Designing a minibinder against a Nocardiaceae 2'-5' RNA ligase superfamily protein

A methionine on a β-strand, with a helix running alongside, marks this site on a 2'-5' RNA ligase superfamily protein from Nocardiaceae. All structures and binding effects here were computed, and only experiments could confirm them.

Target sequence: MVQSVELLFDEATDVAVRAEWQRLWDAGMPSRTRVRAESNRPHITLFVARHIPPEIDELLGRRIATPSFHVRLGGLVMFGGRHVTLSRLVVPSKALLSLHRSVFDLAEHATEVTPHIRPGEWTPHVTLARRLPADQIPEAARLLDGGDIVGRASVVRRWDGDAKREWVVTAPP

Starting 73-residue binder: DKDDDKKFMLVILEKLIEFLTKLGPDWIQILFRKNGKKRRLYVQYDDEIFEIRNESDLEKFKKKVRKDRKKNK

A model of the two together, with the target as the first chain:
Amino acid sequence: MVQSVELLFDEATDVAVRAEWQRLWDAGMPSRTRVRAESNRPHITLFVARHIPPEIDELLGRRIATPSFHVRLGGLVMFGGRHVTLSRLVVPSKALLSLHRSVFDLAEHATEVTPHIRPGEWTPHVTLARRLPADQIPEAARLLDGGDIVGRASVVRRWDGDAKREWVVTAPP
Amino acid sequence: DKDDDKKFMLVILEKLIEFLTKLGPDWIQILFRKNGKKRRLYVQYDDEIFEIRNESDLEKFKKKVRKDRKKNK
Repeated sequence: MVQSVELLFDEATDVAVRAEWQRLWDAGMPSRTRVRAESNRPHITLFVARHIPPEIDELLGRRIATPSFHVRLGGLVMFGGRHVTLSRLVVPSKALLSLHRSVFDLAEHATEVTPHIRPGEWTPHVTLARRLPADQIPEAARLLDGGDIVGRASVVRRWDGDAKREWVVTAPP
Repeated sequence: DKDDDKKFMLVILEKLIEFLTKLGPDWIQILFRKNGKKRRLYVQYDDEIFEIRNESDLEKFKKKVRKDRKKNK
């Protein structure tokens, strides 16, 4: 399992992404709707590692302000080969890149940091489906033929995949 | 017409996916985005980004990938 620091959205943005999850699911595709856990939320992964020491949570709380900036979820991004992770690309605004850099700089000493999370190598995205058979991609693109989702970032959470626990790390004072 | 551009670019996307599936590359990024009235299709391969606007662009991309694959055999 992995541990992560994740950016969550306001309610309107969350609902919009879940609607895309549902559209794919209703068409027989393995969207994120498949995951029933209460912790299953639309998110942007800011940092991910095998283990994030709990001391980093204190630093995040002191150094990372509650986000209040707009986000733009852009076109469909597909990662992988035969089985694909389908996502929305998030437009890498100055605010988003700055938040990502700040989180990474505080957490970079975590163990077994995954590839592609480093500043300059990071493709910000919101996952819609995992392990999608590649031959379903054209139909997925047809079903999701909407414009960008313009929304708002609202909170940064920690996810512990080993303990199956989530908590907010940027709670206001 | 907006519907004609969408149908055309979805066919191009389908052909790209079919090609990539046969090759089995481990890590490729594809971006398919509505930009105004047109869809744009981009593929990142070997740290380079290719825009695939039509079948000619797709064939050029295929040639690049096949050439690199021969060199790595």

The binder paired its first strand with the target's L76–G80 backbone and laid its first helix against the target's A134–R142 helix. Every change below was to the binder, and each candidate was compared with the baseline, the best design up to that point.

Candidate 1 was E14F+I17G. Both sat in the first helix, E14 against target P138 and I17 against A134 and I137. The predicted effect was strongly negative, with no reliable binding pose. Glycine removes a hydrophobic side chain and tends to destabilize helices, which may explain it, though the bulky phenylalanine could also have contributed.

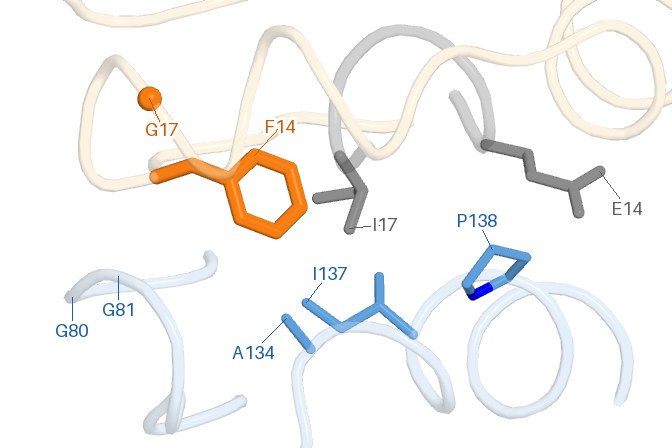
E14F+I17G laid onto the baseline pose near target A134, I137 and P138, with old side chains gray, new ones orange and target residues blue. Dashes in these pictures mark polar contacts in a single prediction; the text follows the consensus of the predictions, so the two can differ.

Candidate 2 was R33K. This first-strand arginine rested on target G75 and formed a salt bridge with D148. The modelled interface was essentially unchanged, and the baseline stayed. Lysine only grazed G75 and lacked the bridge, so that ion pair was probably dispensable.

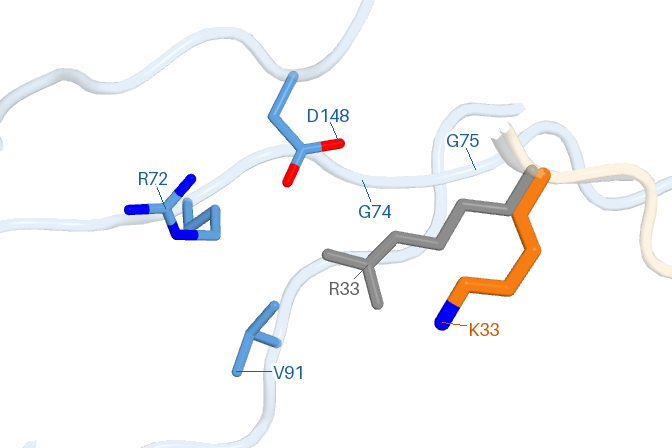
R33K beside target G75 and D148.

Candidate 3 was D26G+L31F. Loop residue D26 brushed target G80, while L31 in the first strand lay on G75 and L89. The modelled interface deteriorated. G26 still brushed G80, and F31 contacted V77 and L89. The ring may have fitted awkwardly, or glycine may have loosened the loop.

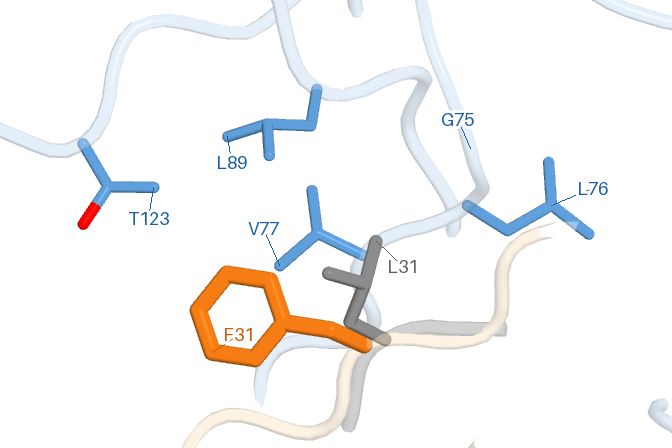
L31F among target G75, V77 and L89.

Candidate 4 was I30V+F32A. These strand residues made backbone hydrogen bonds to target M78 and L76 respectively, and their side chains touched M78 and A141. The predicted effect was severely negative, leaving no trustworthy pose. Losing the phenyl ring seemed the likelier cause, since it removed far more nonpolar surface than trimming isoleucine did.

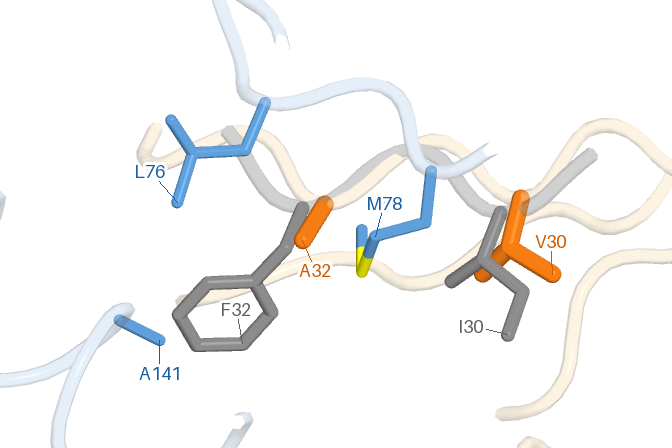
I30V+F32A near target L76, M78 and A141.

Candidate 5 was F32L alone, at the residue that paired with target L76 and leaned on A141. The modelled interface deteriorated sharply, and the binder could not be placed with confidence. Hydrophobicity alone was evidently insufficient. The large, flat ring probably filled the space between the target's strand and helix, and may also have supported the binder's fold.

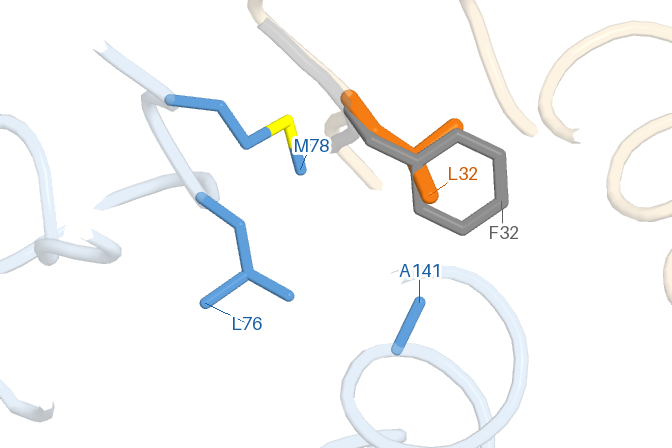
F32L near target L76, M78 and A141.

Candidate 6 was W27G+F32I. Loop residue W27 had only glancing contact with target G80, whereas F32 met L76 and A141. The predicted effect was strongly negative, again without a dependable pose. W27G may have contributed, but alanine, leucine and isoleucine at 32 had now all accompanied the same result, suggesting a need for the ring.

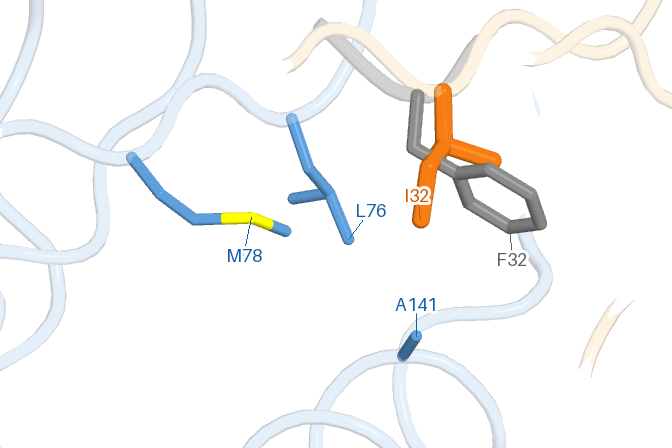
F32I near target L76, M78 and A141.

Candidate 7 was R33E+K34D. R33 touched target G75 and paired with D148, and its strand neighbour K34 skimmed D145 and G146. Here the predicted effect was negative. E33 and D34 only grazed G75 and D148 respectively. Binder R39 also lost its salt bridge to D145, and L10 its contact with A141. Two new carboxylates beside an acidic patch plausibly caused repulsion.

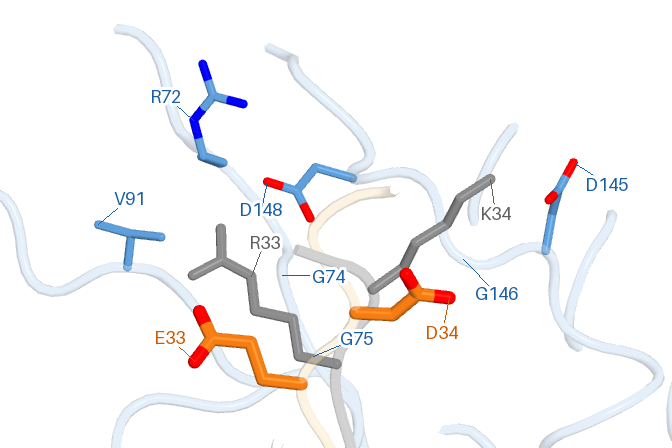
R33E+K34D near target G75, D145 and D148.

Candidate 8 was I28V+I30T. Loop residue I28 made a backbone hydrogen bond with target G80, and I30 both bonded to and leaned on M78. The modelled interface deteriorated. Those contacts survived, although binder K6 lost its hydrogen bond to the R142 backbone. A polar threonine may have suited the greasy methionine poorly, but its effect could not be separated from that of I28V.

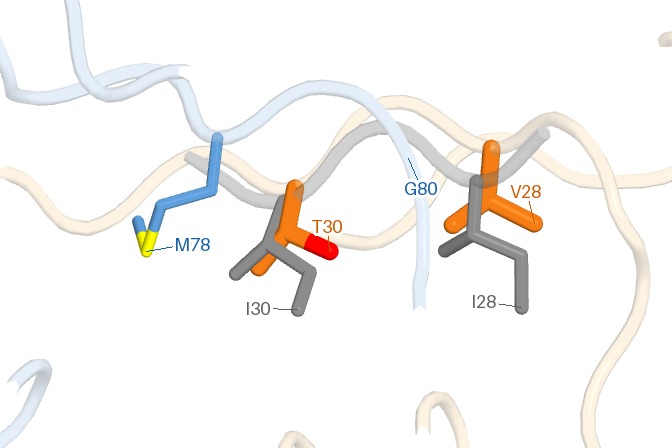
I28V+I30T beside target M78 and G80.

Candidate 9 was I17V+K34R. I17 sat against target A134 and I137, and K34 lightly touched D145 and G146. Together they had a negative predicted effect. V17 kept both partners and R34 gained a hydrogen bond to the D145 backbone, but binder K6 lost its bond to R142 and R33 left G75. The smaller valine may have filled its space less well, or arginine may have disturbed its neighbours.

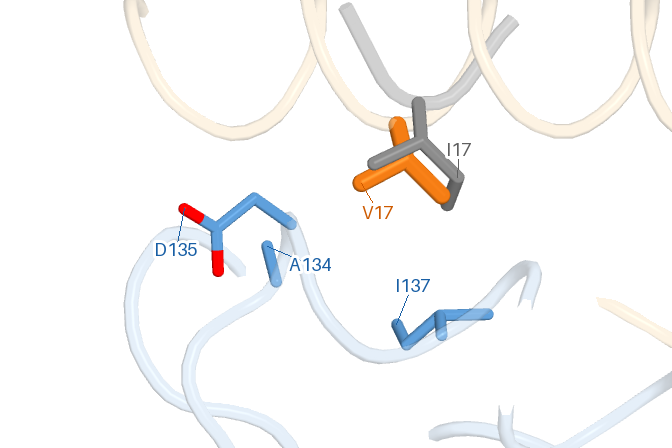
I17V beside target A134 and I137.

Candidate 10 was L31N, replacing the strand leucine that covered target G75 and L89. The predicted effect was about neutral, so the baseline stood. N31 touched V77 instead, as did binder Q29, while D3 and R33 came near the like-charged target residues D145 and R72. Leucine's particular contacts therefore seemed nonessential.

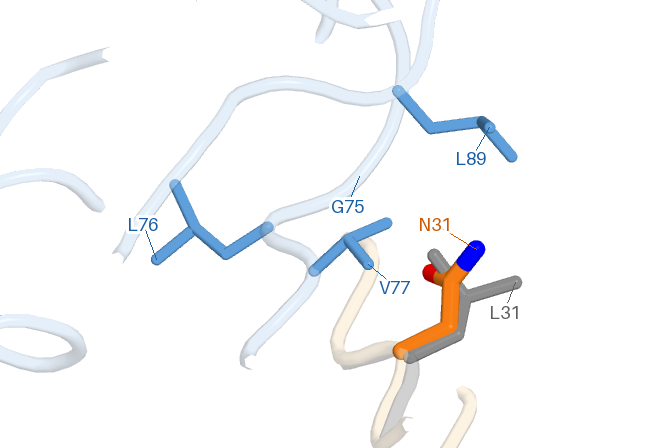
L31N among target G75, V77 and L89.

Candidate 11 was L10F+R39K. Helix residue L10 lay on target A141 and R142, and R39 in the second strand formed a salt bridge with D145. The modelled interface deteriorated. F10 additionally reached D145, K39 kept the bridge, and binder E14 gained one with R142, but K6 lost both its packing and its hydrogen bond there. The larger ring may have crowded K6, though R39K was not tested separately.

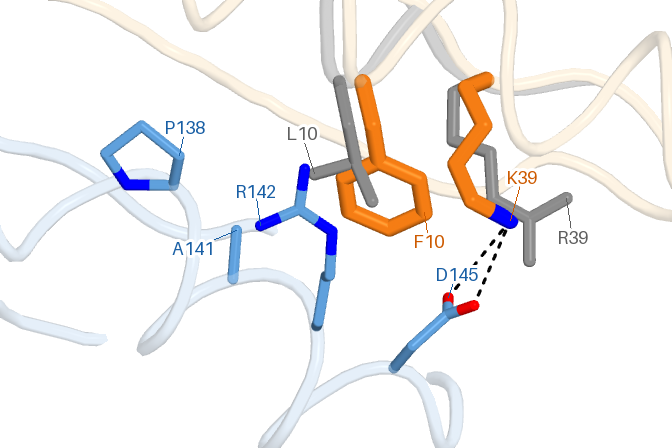
L10F+R39K near target A141, R142 and D145.

Candidate 12 was I17Y+I30V. I17 contacted A134 and I137 on the target helix, and I30 contacted M78 on the strand. The modelled interface improved, and both changes entered the baseline. Y17 kept its helix partners and also reached M78, while V30 preserved the packing and strand pairing. Binder T21 gained a backbone hydrogen bond to R82, although D3 drew near the like-charged D145. Tyrosine plausibly bridged the target's helix and strand, with valine making room, but neither was tested alone.

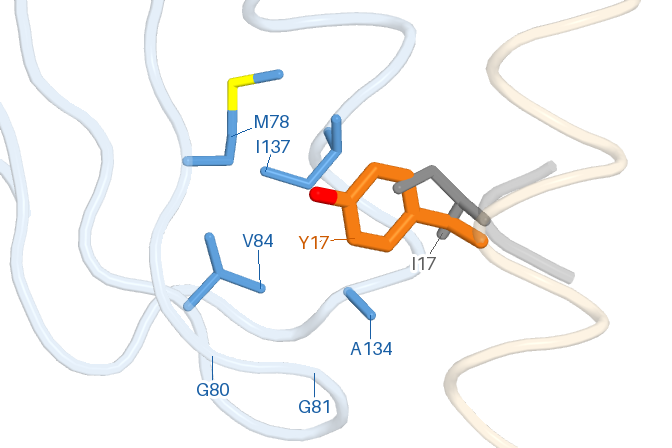
I17Y near target M78, A134 and I137.

Candidate 13 was G24D, at a loop glycine that only just reached target R82. The predicted effect was positive, and D24 was carried forward. Aspartate packed against R82, formed a salt bridge with it and hydrogen-bonded to its backbone, which probably anchored the loop. Binder L10 also gained contact with P138 and Y17 with V84, while D3 no longer sat near D145.

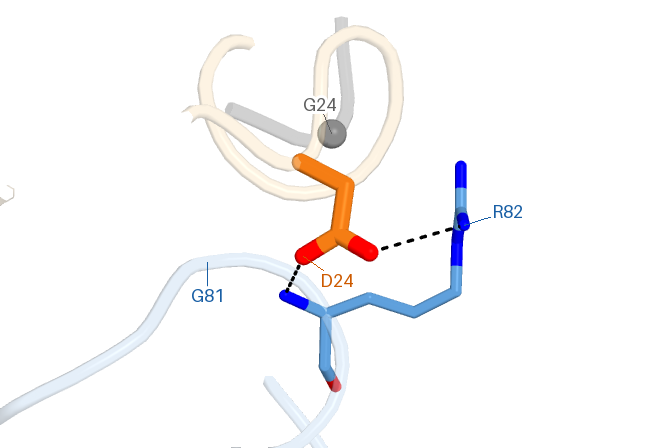
G24D beside target G81 and R82.

Candidate 14 was W27D+Q29M. In this baseline W27 rested on target H116, and strand residue Q29 lay on F79 and hydrogen-bonded to T123. The modelled interface improved, making this the new baseline. D27 had no consistent target contact, while M29 spread across V77, F79 and T123. Binder L20 gained contact with G81, and L10 left P138. Methionine's flexible, nonpolar chain may have suited this largely hydrophobic surface, though W27D could share the credit.

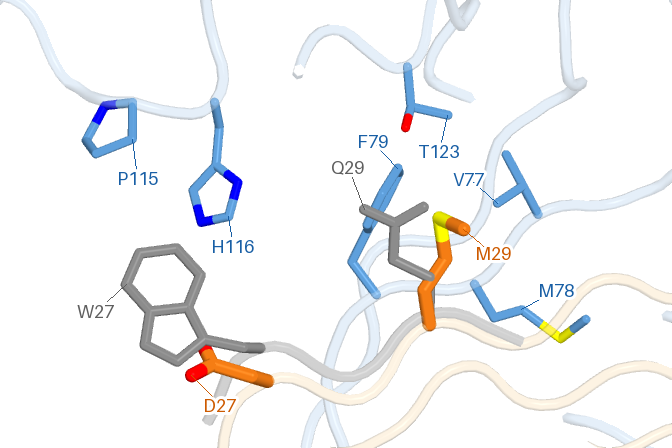
W27D+Q29M near target V77, F79, H116 and T123.

Candidate 15 was K7E+T21V, both in the first helix. K7 had no lasting target contact, and T21 hydrogen-bonded to R82 through its backbone. The predicted effect was roughly neutral, and neither change was kept. E7 formed a salt bridge with R142 and V21 retained the backbone bond, but binder L20 left G81 and K22 lost its backbone bond to R82. The gains and losses may have cancelled.

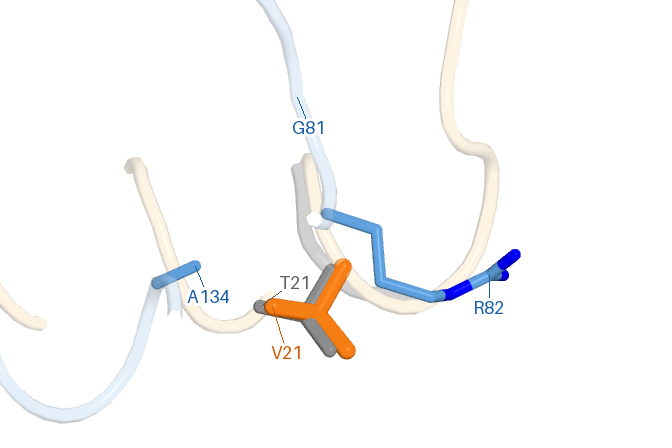
T21V near target G81, R82 and A134.

The best design overall was candidate 14, carrying I17Y+G24D+W27D+Q29M+I30V. Its modelled interface was confidently placed and greatly improved over the start.

Final sequence: DKDDDKKFMLVILEKLYEFLTKLDPDDIMVLFRKNGKKRRLYVQYDDEIFEIRNESDLEKFKKKVRKDRKKNK

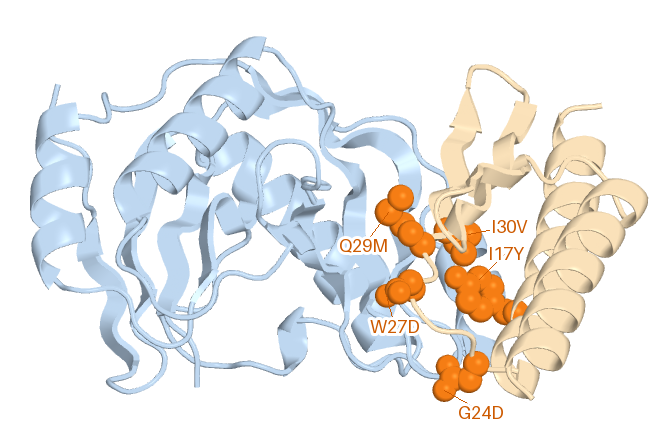
The final complex, with the target pale blue, the binder pale orange and side chains that differ from the start as orange spheres.

The predictions favored a binder whose backbone at 28, 30 and 32 paired with target G80, M78 and L76, with phenylalanine at 32 against A141. They favored tyrosine at 17 spanning M78, A134 and I137, together with a small hydrophobic residue at 30. Aspartate at 24 suited target R82, and methionine at 29, introduced with D27, covered V77 and F79. Binder L10 stayed against A141 and R142, and K6 and R39 supplied positive charge to D145. Positions 31 and 33 tolerated asparagine and lysine respectively.

The clearest thing to avoid was a smaller aliphatic residue at 32. On the weaker evidence of paired changes, the predictions also disfavored shrinking 17, a polar residue at 30, phenylalanine at 10 or 31, and acidic residues at 33 and 34 facing target D145 and D148.